The binder covers a largely hydrophobic patch on a bacterial ERCC4 domain-containing protein, made up of an exposed strand edge and the helices beside it. Its first strand pairs with that edge, while its second strand and long helix lie against the helical part. All structures and binding effects here are computed, with each design judged on its modelled complex and nothing measured.

Target sequence: MRTSSSTAASRTTRRRGSSGKRRATRLSRSNGQEATIIIDTREQLEYSFDPRLAATLRRALPAGDYSVAGLEASVAVERKTIDDFVSTVIHTRERFSEELRKLAGYRAACVVVEAGLVDLLQKRYRGGAHPNAVLGSALSLILDYRVPVFFCSNRQAACSFVQAYLLAAHARWGT

Starting binder, the first incumbent: MSEEDDYVFLYVTWRRRKGGGKRARIHVVARPKYKDDPDFKKLLKEIQKRIDKFVDKYNKRKAEEEEEE

The two are predicted to dock like this:
Amino acid sequence: MRTSSSTAASRTTRRRGSSGKRRATRLSRSNGQEATIIIDTREQLEYSFDPRLAATLRRALPAGDYSVAGLEASVAVERKTIDDFVSTVIHTRERFSEELRKLAGYRAACVVVEAGLVDLLQKRYRGGAHPNAVLGSALSLILDYRVPVFFCSNRQAACSFVQAYLLAAHARWGT
Amino acid sequence: MSEEDDYVFLYVTWRRRKGGGKRARIHVVARPKYKDDPDFKKLLKEIQKRIDKFVDKYNKRKAEEEEEE
């Protein structure tokens, strides 16, 4: 016989205040409103995000390479290696401008480069473009479209930044 | 991630000019592990100076384009 008295689950909440206020170590967001990072289907070499912090799903995005579920049309990250960034701002500028125009209308959007700004200035990239020309082209795009650019030291740092950026957007605006 | 991650931001601000038009400024902000290194700070100031020079040219060009109206 199944009785309704089984509703009294005796699971005691662990509450340990040794000096009055426990430092709530927030477990990663794996417990609560779990974020799902959206990876654009055109991203060939996708990041491996921490699975304790977010799930992932591949889906076509209107703009950018990464977003978060529920915010695909208002939050995005465009990802570039330093070589891709240089080639883009020097050689495929008009096509990139169309992407930046879309991102400029977003609530939060940015470009993430997998190298430091000093790497760009010291010509730590392939091709013959002078660092001043690359910088000038990049600055013109930033000024025209007002999309921030983050130079992250390497791919791992860029991945961590993208994860943090999208999780922050999820925490702020996600449903 | 550790505090060894190295980020540099570029962001733009705009101000209105007397007589119409807008003036841009681009800011270079470093957050990562070299933020207290005197040599890195000197390098960032030099980068900012080069960017300011470029932005001044951009602002002049945009002001001239707006006067065409």

The first mutant is p.Tyr7His, in the binder's first strand, where the tyrosine rests against target Cys152 and Phe161. The edit is predicted to be tolerated but no improvement, so the incumbent stays. Histidine keeps Cys152 and trades Phe161 for target Ala157, while binder Asp6 loses a backbone hydrogen bond with target Ser153. A smaller ring seems adequate here.

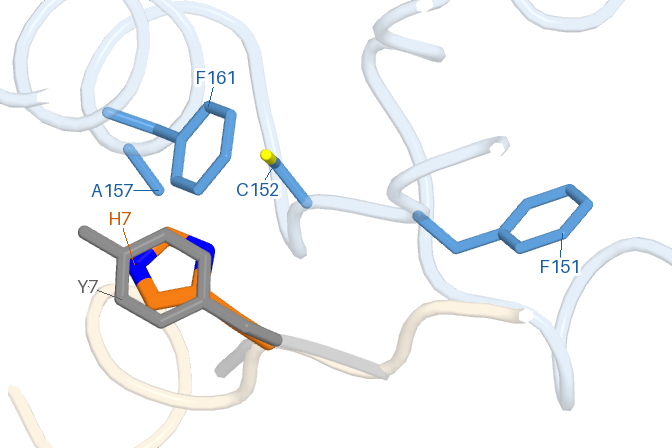
p.Tyr7His near target Phe151, Cys152, Ala157 and Phe161, with the old side chain gray, the new one orange and target residues blue. Here and below, any dashes link polar atoms that lie close in one sampled model; the text counts only contacts that most of the models share.

In the second strand, p.Ala24Met replaces an alanine that only grazes target Leu143. The mutant is predicted to bind more weakly. It cannot be placed reliably on the target, so a shortage of room for the long methionine is only a guess.

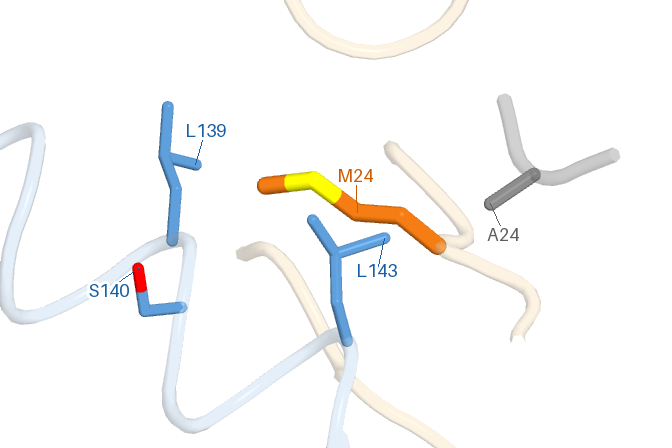
p.Ala24Met overlaid on the incumbent's pose, with target Leu139, Ser140 and Leu143.

p.Trp14Phe changes a first-strand tryptophan that lies against target Arg146. The modelled interaction gets weaker, and no dependable binding mode emerges. The broad indole may offer arginine a better stacking surface than a phenyl ring does.

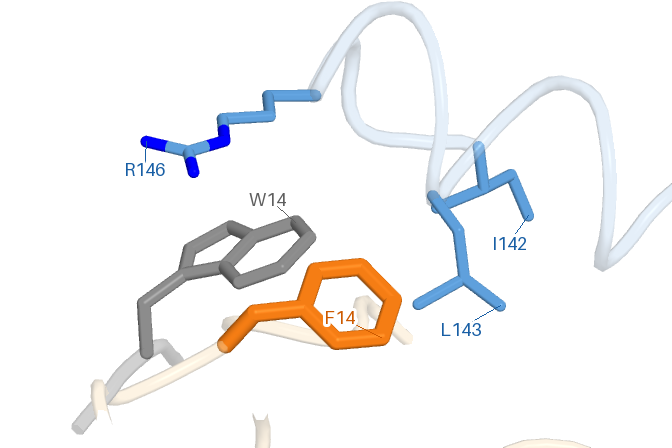
p.Trp14Phe overlaid on the incumbent's pose, with target Ile142, Leu143 and Arg146.

p.Trp14Phe+p.Ile47Phe combines that edit with one in the helix, where Ile47 meets target Leu117 and Leu121. The pair scores below the incumbent, again with an uncertain placement. Since the tryptophan edit does this alone, we learn little about phenylalanine at 47.

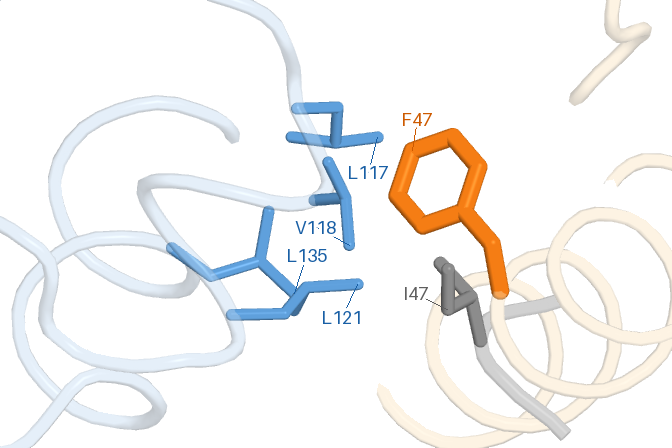
p.Ile47Phe with target Leu117, Val118, Leu121 and Leu135.

p.Lys33Ala removes a loop lysine that has no consistent contact with the target. Predicted binding is essentially unchanged, and the edit is not kept. Alanine finds no partner either, as expected of a position away from the interface.

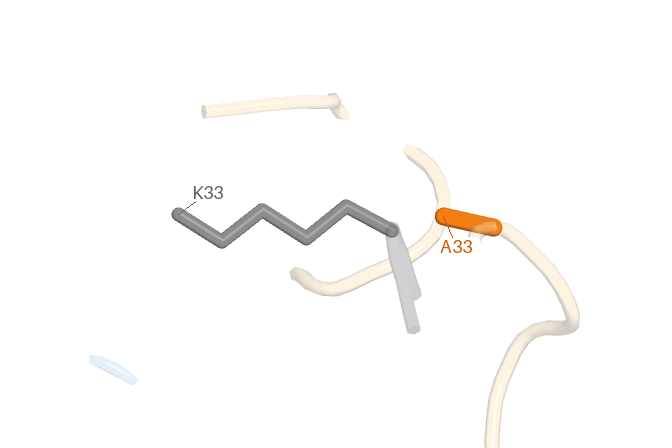
p.Lys33Ala, with no target residue close enough to draw.

p.Lys22Glu reverses a charge in the second strand, where the lysine sits near the equally positive target Arg146. This is predicted to be advantageous, and the mutant becomes the incumbent. Glutamate forms a salt bridge with Arg146, so the gain probably comes from turning repulsion into attraction.

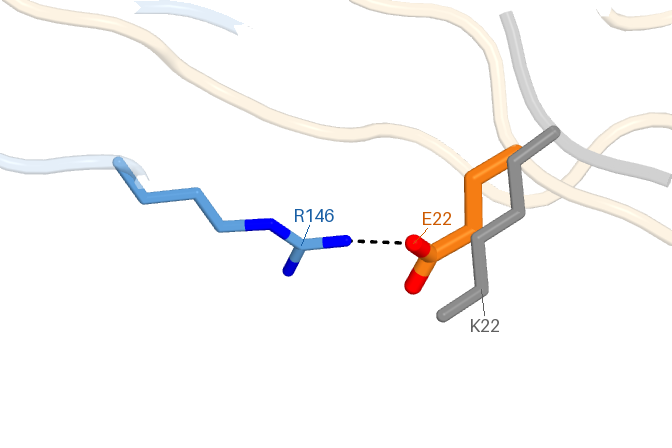
p.Lys22Glu with target Arg146.

In the helix, p.Phe54Leu replaces a ring that covers target Gly136, Leu139 and Leu143. The mutant scores far below the incumbent and has no trustworthy position on the target. Glycine leaves a shallow hollow on a helix surface, which a flat ring plausibly fills better than leucine.

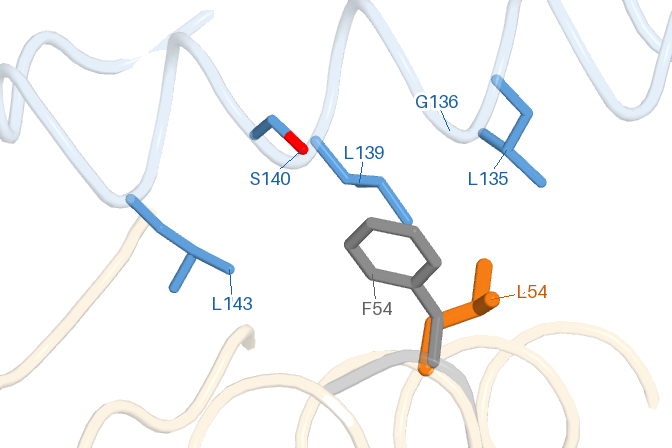
p.Phe54Leu overlaid on the incumbent's pose, with target Leu135, Gly136, Leu139, Ser140 and Leu143.

p.Asp6Tyr falls in the loop before the first strand, where the aspartate's backbone hydrogen-bonds to target Ser153. The mutant is predicted to bind more tightly and takes over as incumbent, carrying Glu22 along. Tyr6 keeps that bond, adds a backbone-to-backbone one and leans against Ser153. Binder Asp5 also gains a hydrogen bond to target Asn154 and contact with Ala157. The tyrosine may help by settling the whole loop against the end of the target strand.

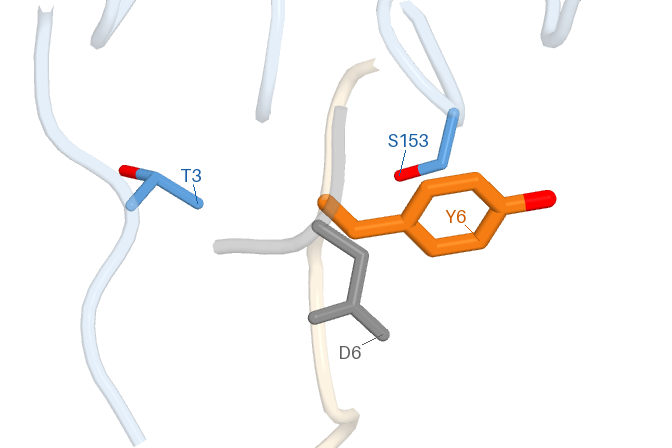
p.Asp6Tyr with target Thr3 and Ser153.

p.Glu4Arg+p.Leu10Ile changes a loop glutamate with no lasting partner and a first-strand leucine that touches target Ile142 and Phe151 and pairs backbones with Val149. The modelled interaction gets much weaker. Arg4 makes a backbone hydrogen bond to target Ser153, and Ile10 keeps Val149 and Phe151 but loses Ile142. Binder Asp5, Val12 and Ile26 also lose contacts. Isoleucine branches closer to the backbone and may fit this groove poorly, though the two edits cannot be separated.

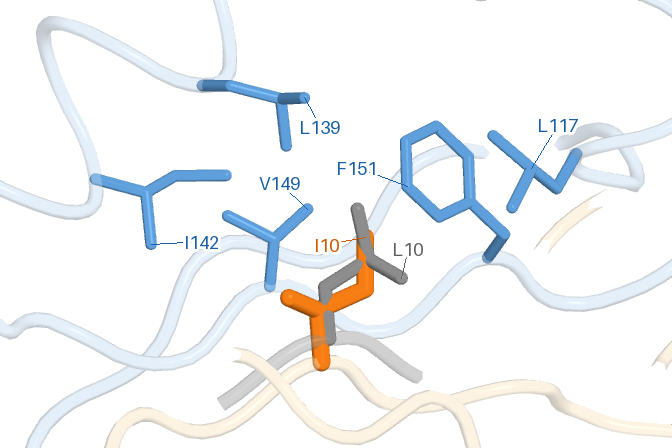
p.Leu10Ile with target Leu117, Leu139, Ile142, Val149 and Phe151.

p.Asp5Ser+p.Phe9Tyr alters the loop aspartate that engages target Asn154 and Ala157, along with the first-strand ring lying on target Phe150. Together they are predicted to be damaging. Tyr9 retains Phe150, but Ser5 only brushes target Ser153 and Ala157, and hydrophobic contacts shift around target Ile142 and Leu143. Losing the Asn154 hydrogen bond is a plausible cost, although the added hydroxyl at 9 could also matter.

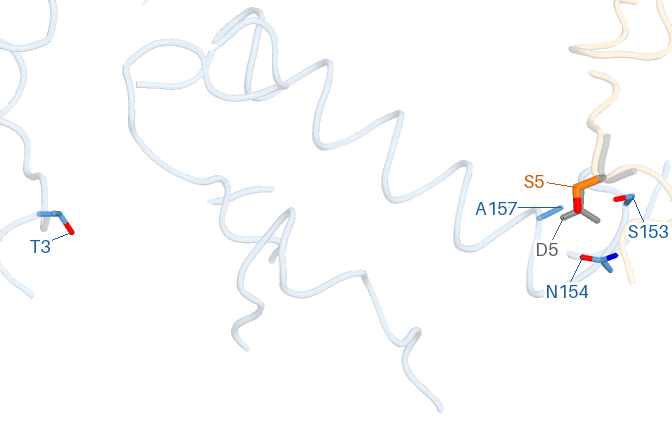
p.Asp5Ser with target Thr3, Ser153, Asn154 and Ala157.

p.Tyr7Ala takes away the ring that meets target Cys152 and Phe161. The mutant is predicted to bind far more weakly. Alanine scarcely reaches target Phe151 and Cys152, binder Asp5 loses its bond to target Asn154, and binder Ile26 leaves target Ile142. Given that histidine is tolerated, this position appears to need a ring's bulk more than tyrosine specifically.

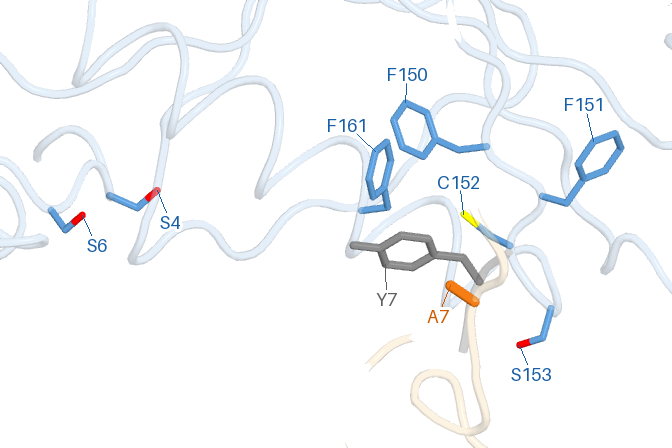
p.Tyr7Ala with target Ser4, Ser6, Phe150, Phe151, Cys152, Ser153 and Phe161.

p.Phe54Leu comes up again, now alongside Tyr6, with the original ring still over target Gly136, Leu139 and Leu143. It is predicted to be severely damaging. This time there is a usable model, in which leucine touches target Leu135 and Leu139 but misses Gly136 and Leu143. Binder Leu10 and Ile26 both lose target Ile142, suggesting that the smaller side chain disturbs the surrounding fit too.

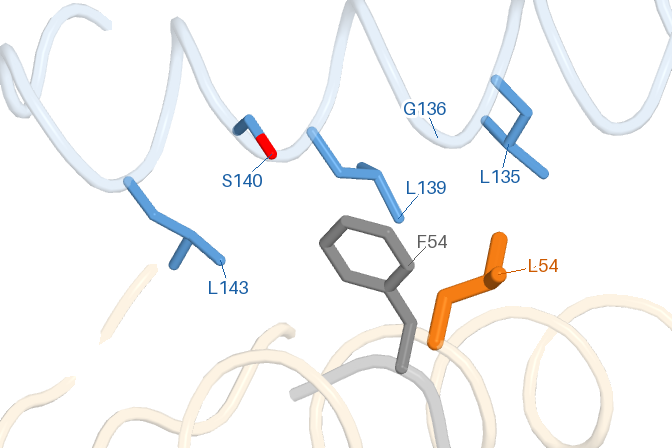
p.Phe54Leu with target Leu135, Gly136, Leu139, Ser140 and Leu143.

p.Ile26Val trims one carbon from a second-strand residue nestled among target Leu139, Ile142 and Leu143. The result scores far below the incumbent. Valine holds both leucines but no longer reaches Ile142, and binder Val12 shifts from target Arg146 to Leu143. The missing carbon probably leaves a gap in a closely fitted hydrophobic cluster.

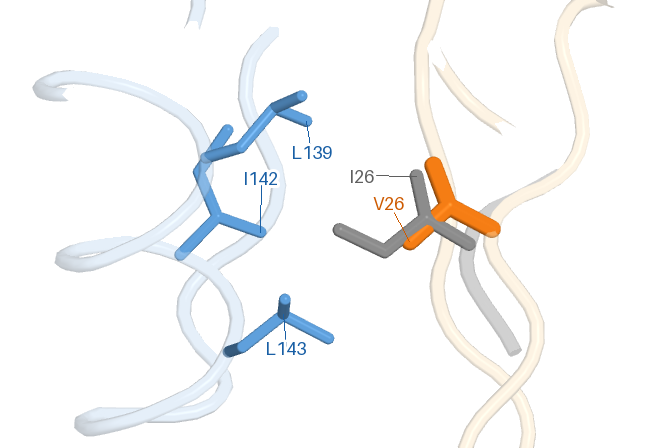
p.Ile26Val with target Leu139, Ile142 and Leu143.

p.Ile26Tyr+p.Tyr58Lys changes the same isoleucine, plus a helix tyrosine resting on target Leu143. Predicted binding is much weaker, and the complex cannot be modelled with confidence. Tyrosine may crowd the space that isoleucine fills, while lysine swaps a ring for a charge beside Leu143. Either or both could be responsible.

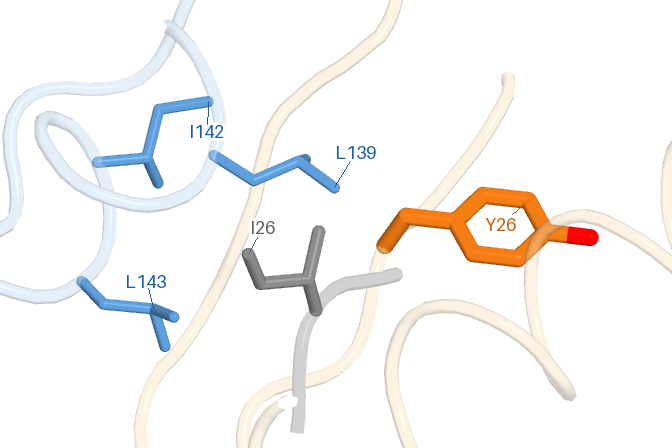
p.Ile26Tyr overlaid on the incumbent's pose, with target Leu139, Ile142 and Leu143.

p.Leu43Tyr enlarges a helix residue that touches target Val118. The modelled interaction gets weaker. Yet tyrosine keeps Val118, hydrogen-bonds to its backbone and also reaches target Leu121. The contacts do not explain the loss, a reminder that touching more of the target need not improve a design.

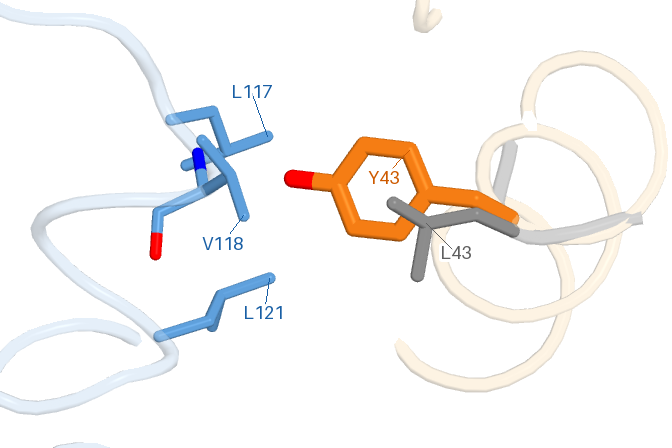
p.Leu43Tyr with target Leu117, Val118 and Leu121.

p.Val12Pro+p.Ile51Val changes a first-strand valine next to target Ile142 and Arg146, and a helix isoleucine against target Leu139. The mutant is predicted to bind much more tightly and becomes the incumbent, adding both edits to Tyr6 and Glu22. Pro12 keeps the valine's partners and adds target Pro148, while Val51 retains Leu139. Farther along the strand, binder Tyr7 gains contact with target Ala157 and a hydrogen bond to its backbone, and binder Phe9 reaches target Phe161. Proline may hold the strand in a favorable shape, or the smaller valine may let the helix settle. Neither edit is tested alone, so the credit belongs to the pair.

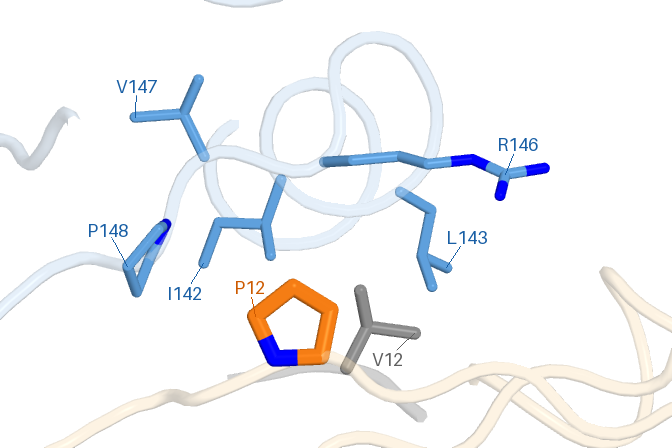
p.Val12Pro with target Ile142, Leu143, Arg146, Val147 and Pro148.

On this incumbent, p.Phe54Leu removes a ring spanning target Gly136, Leu139, Ser140 and Leu143. Once more the modelled interaction gets far weaker. Leucine contacts target Leu135, Gly136 and Leu139 but gives up Ser140 and Leu143. Binder Phe9 also loses target Phe161, and binder Pro12 loses target Arg146. Across these backgrounds, leucine seems unable to span the helix face as phenylalanine does.

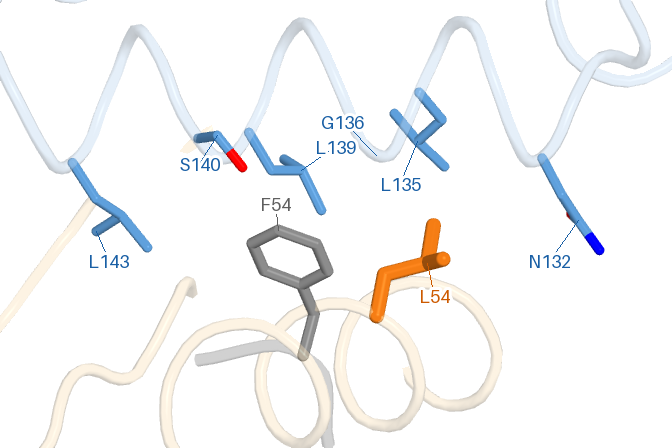
p.Phe54Leu with target Asn132, Leu135, Gly136, Leu139, Ser140 and Leu143.

p.Glu4Gln neutralizes a loop glutamate that only skims target Ser153. It scores below the incumbent. Glutamine has no stable partner, and binder Tyr58 gains a hydrogen bond to target Asp144, so the contacts offer no clear explanation.

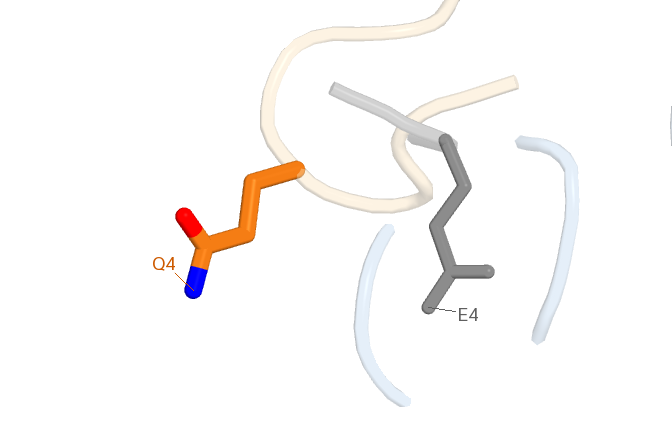
p.Glu4Gln with the incumbent overlaid on the mutant's pose and no target residue close enough to draw.

The best design overall is therefore p.Asp6Tyr+p.Val12Pro+p.Lys22Glu+p.Ile51Val. Its interface is modelled with confidence, and it is predicted to bind much more tightly than the starting binder.

Final sequence: MSEEDYYVFLYPTWRRRKGGGERARIHVVARPKYKDDPDFKKLLKEIQKRVDKFVDKYNKRKAEEEEEE

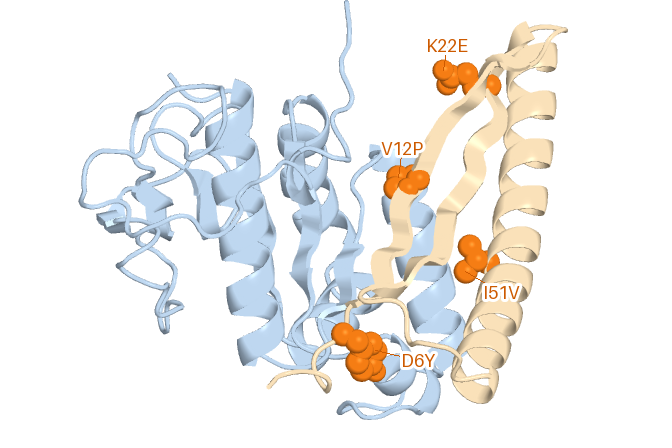
The whole final complex, with the target pale blue, the binder pale orange and side chains that differ from the start as orange spheres.

For this target, the predictions favor a binder strand whose backbone pairs with target Val149, Phe151 and Ser153, here through binder Leu10, Val8 and Tyr6. That strand needs a ring at 7, over target Cys152 and Phe161. The best model also has Phe9 on target Phe150 and Asp5 hydrogen-bonded to target Asn154.

On the target helix from Gly136 to Leu143, the predictions favor closely fitted hydrophobic side chains, above all binder Phe54 and Ile26, with Leu10 and Tyr58 alongside. Around target Arg146 they favor a negative charge at binder position 22 and tryptophan at 14. Pro12 and Val51 are favored as a pair.

The changes to avoid, on these predictions, are shrinking binder position 14, 26 or 54, cutting 7 down to alanine, putting methionine at 24, tyrosine at 43 or glutamine at 4, and leaving a positive charge at 22 facing target Arg146.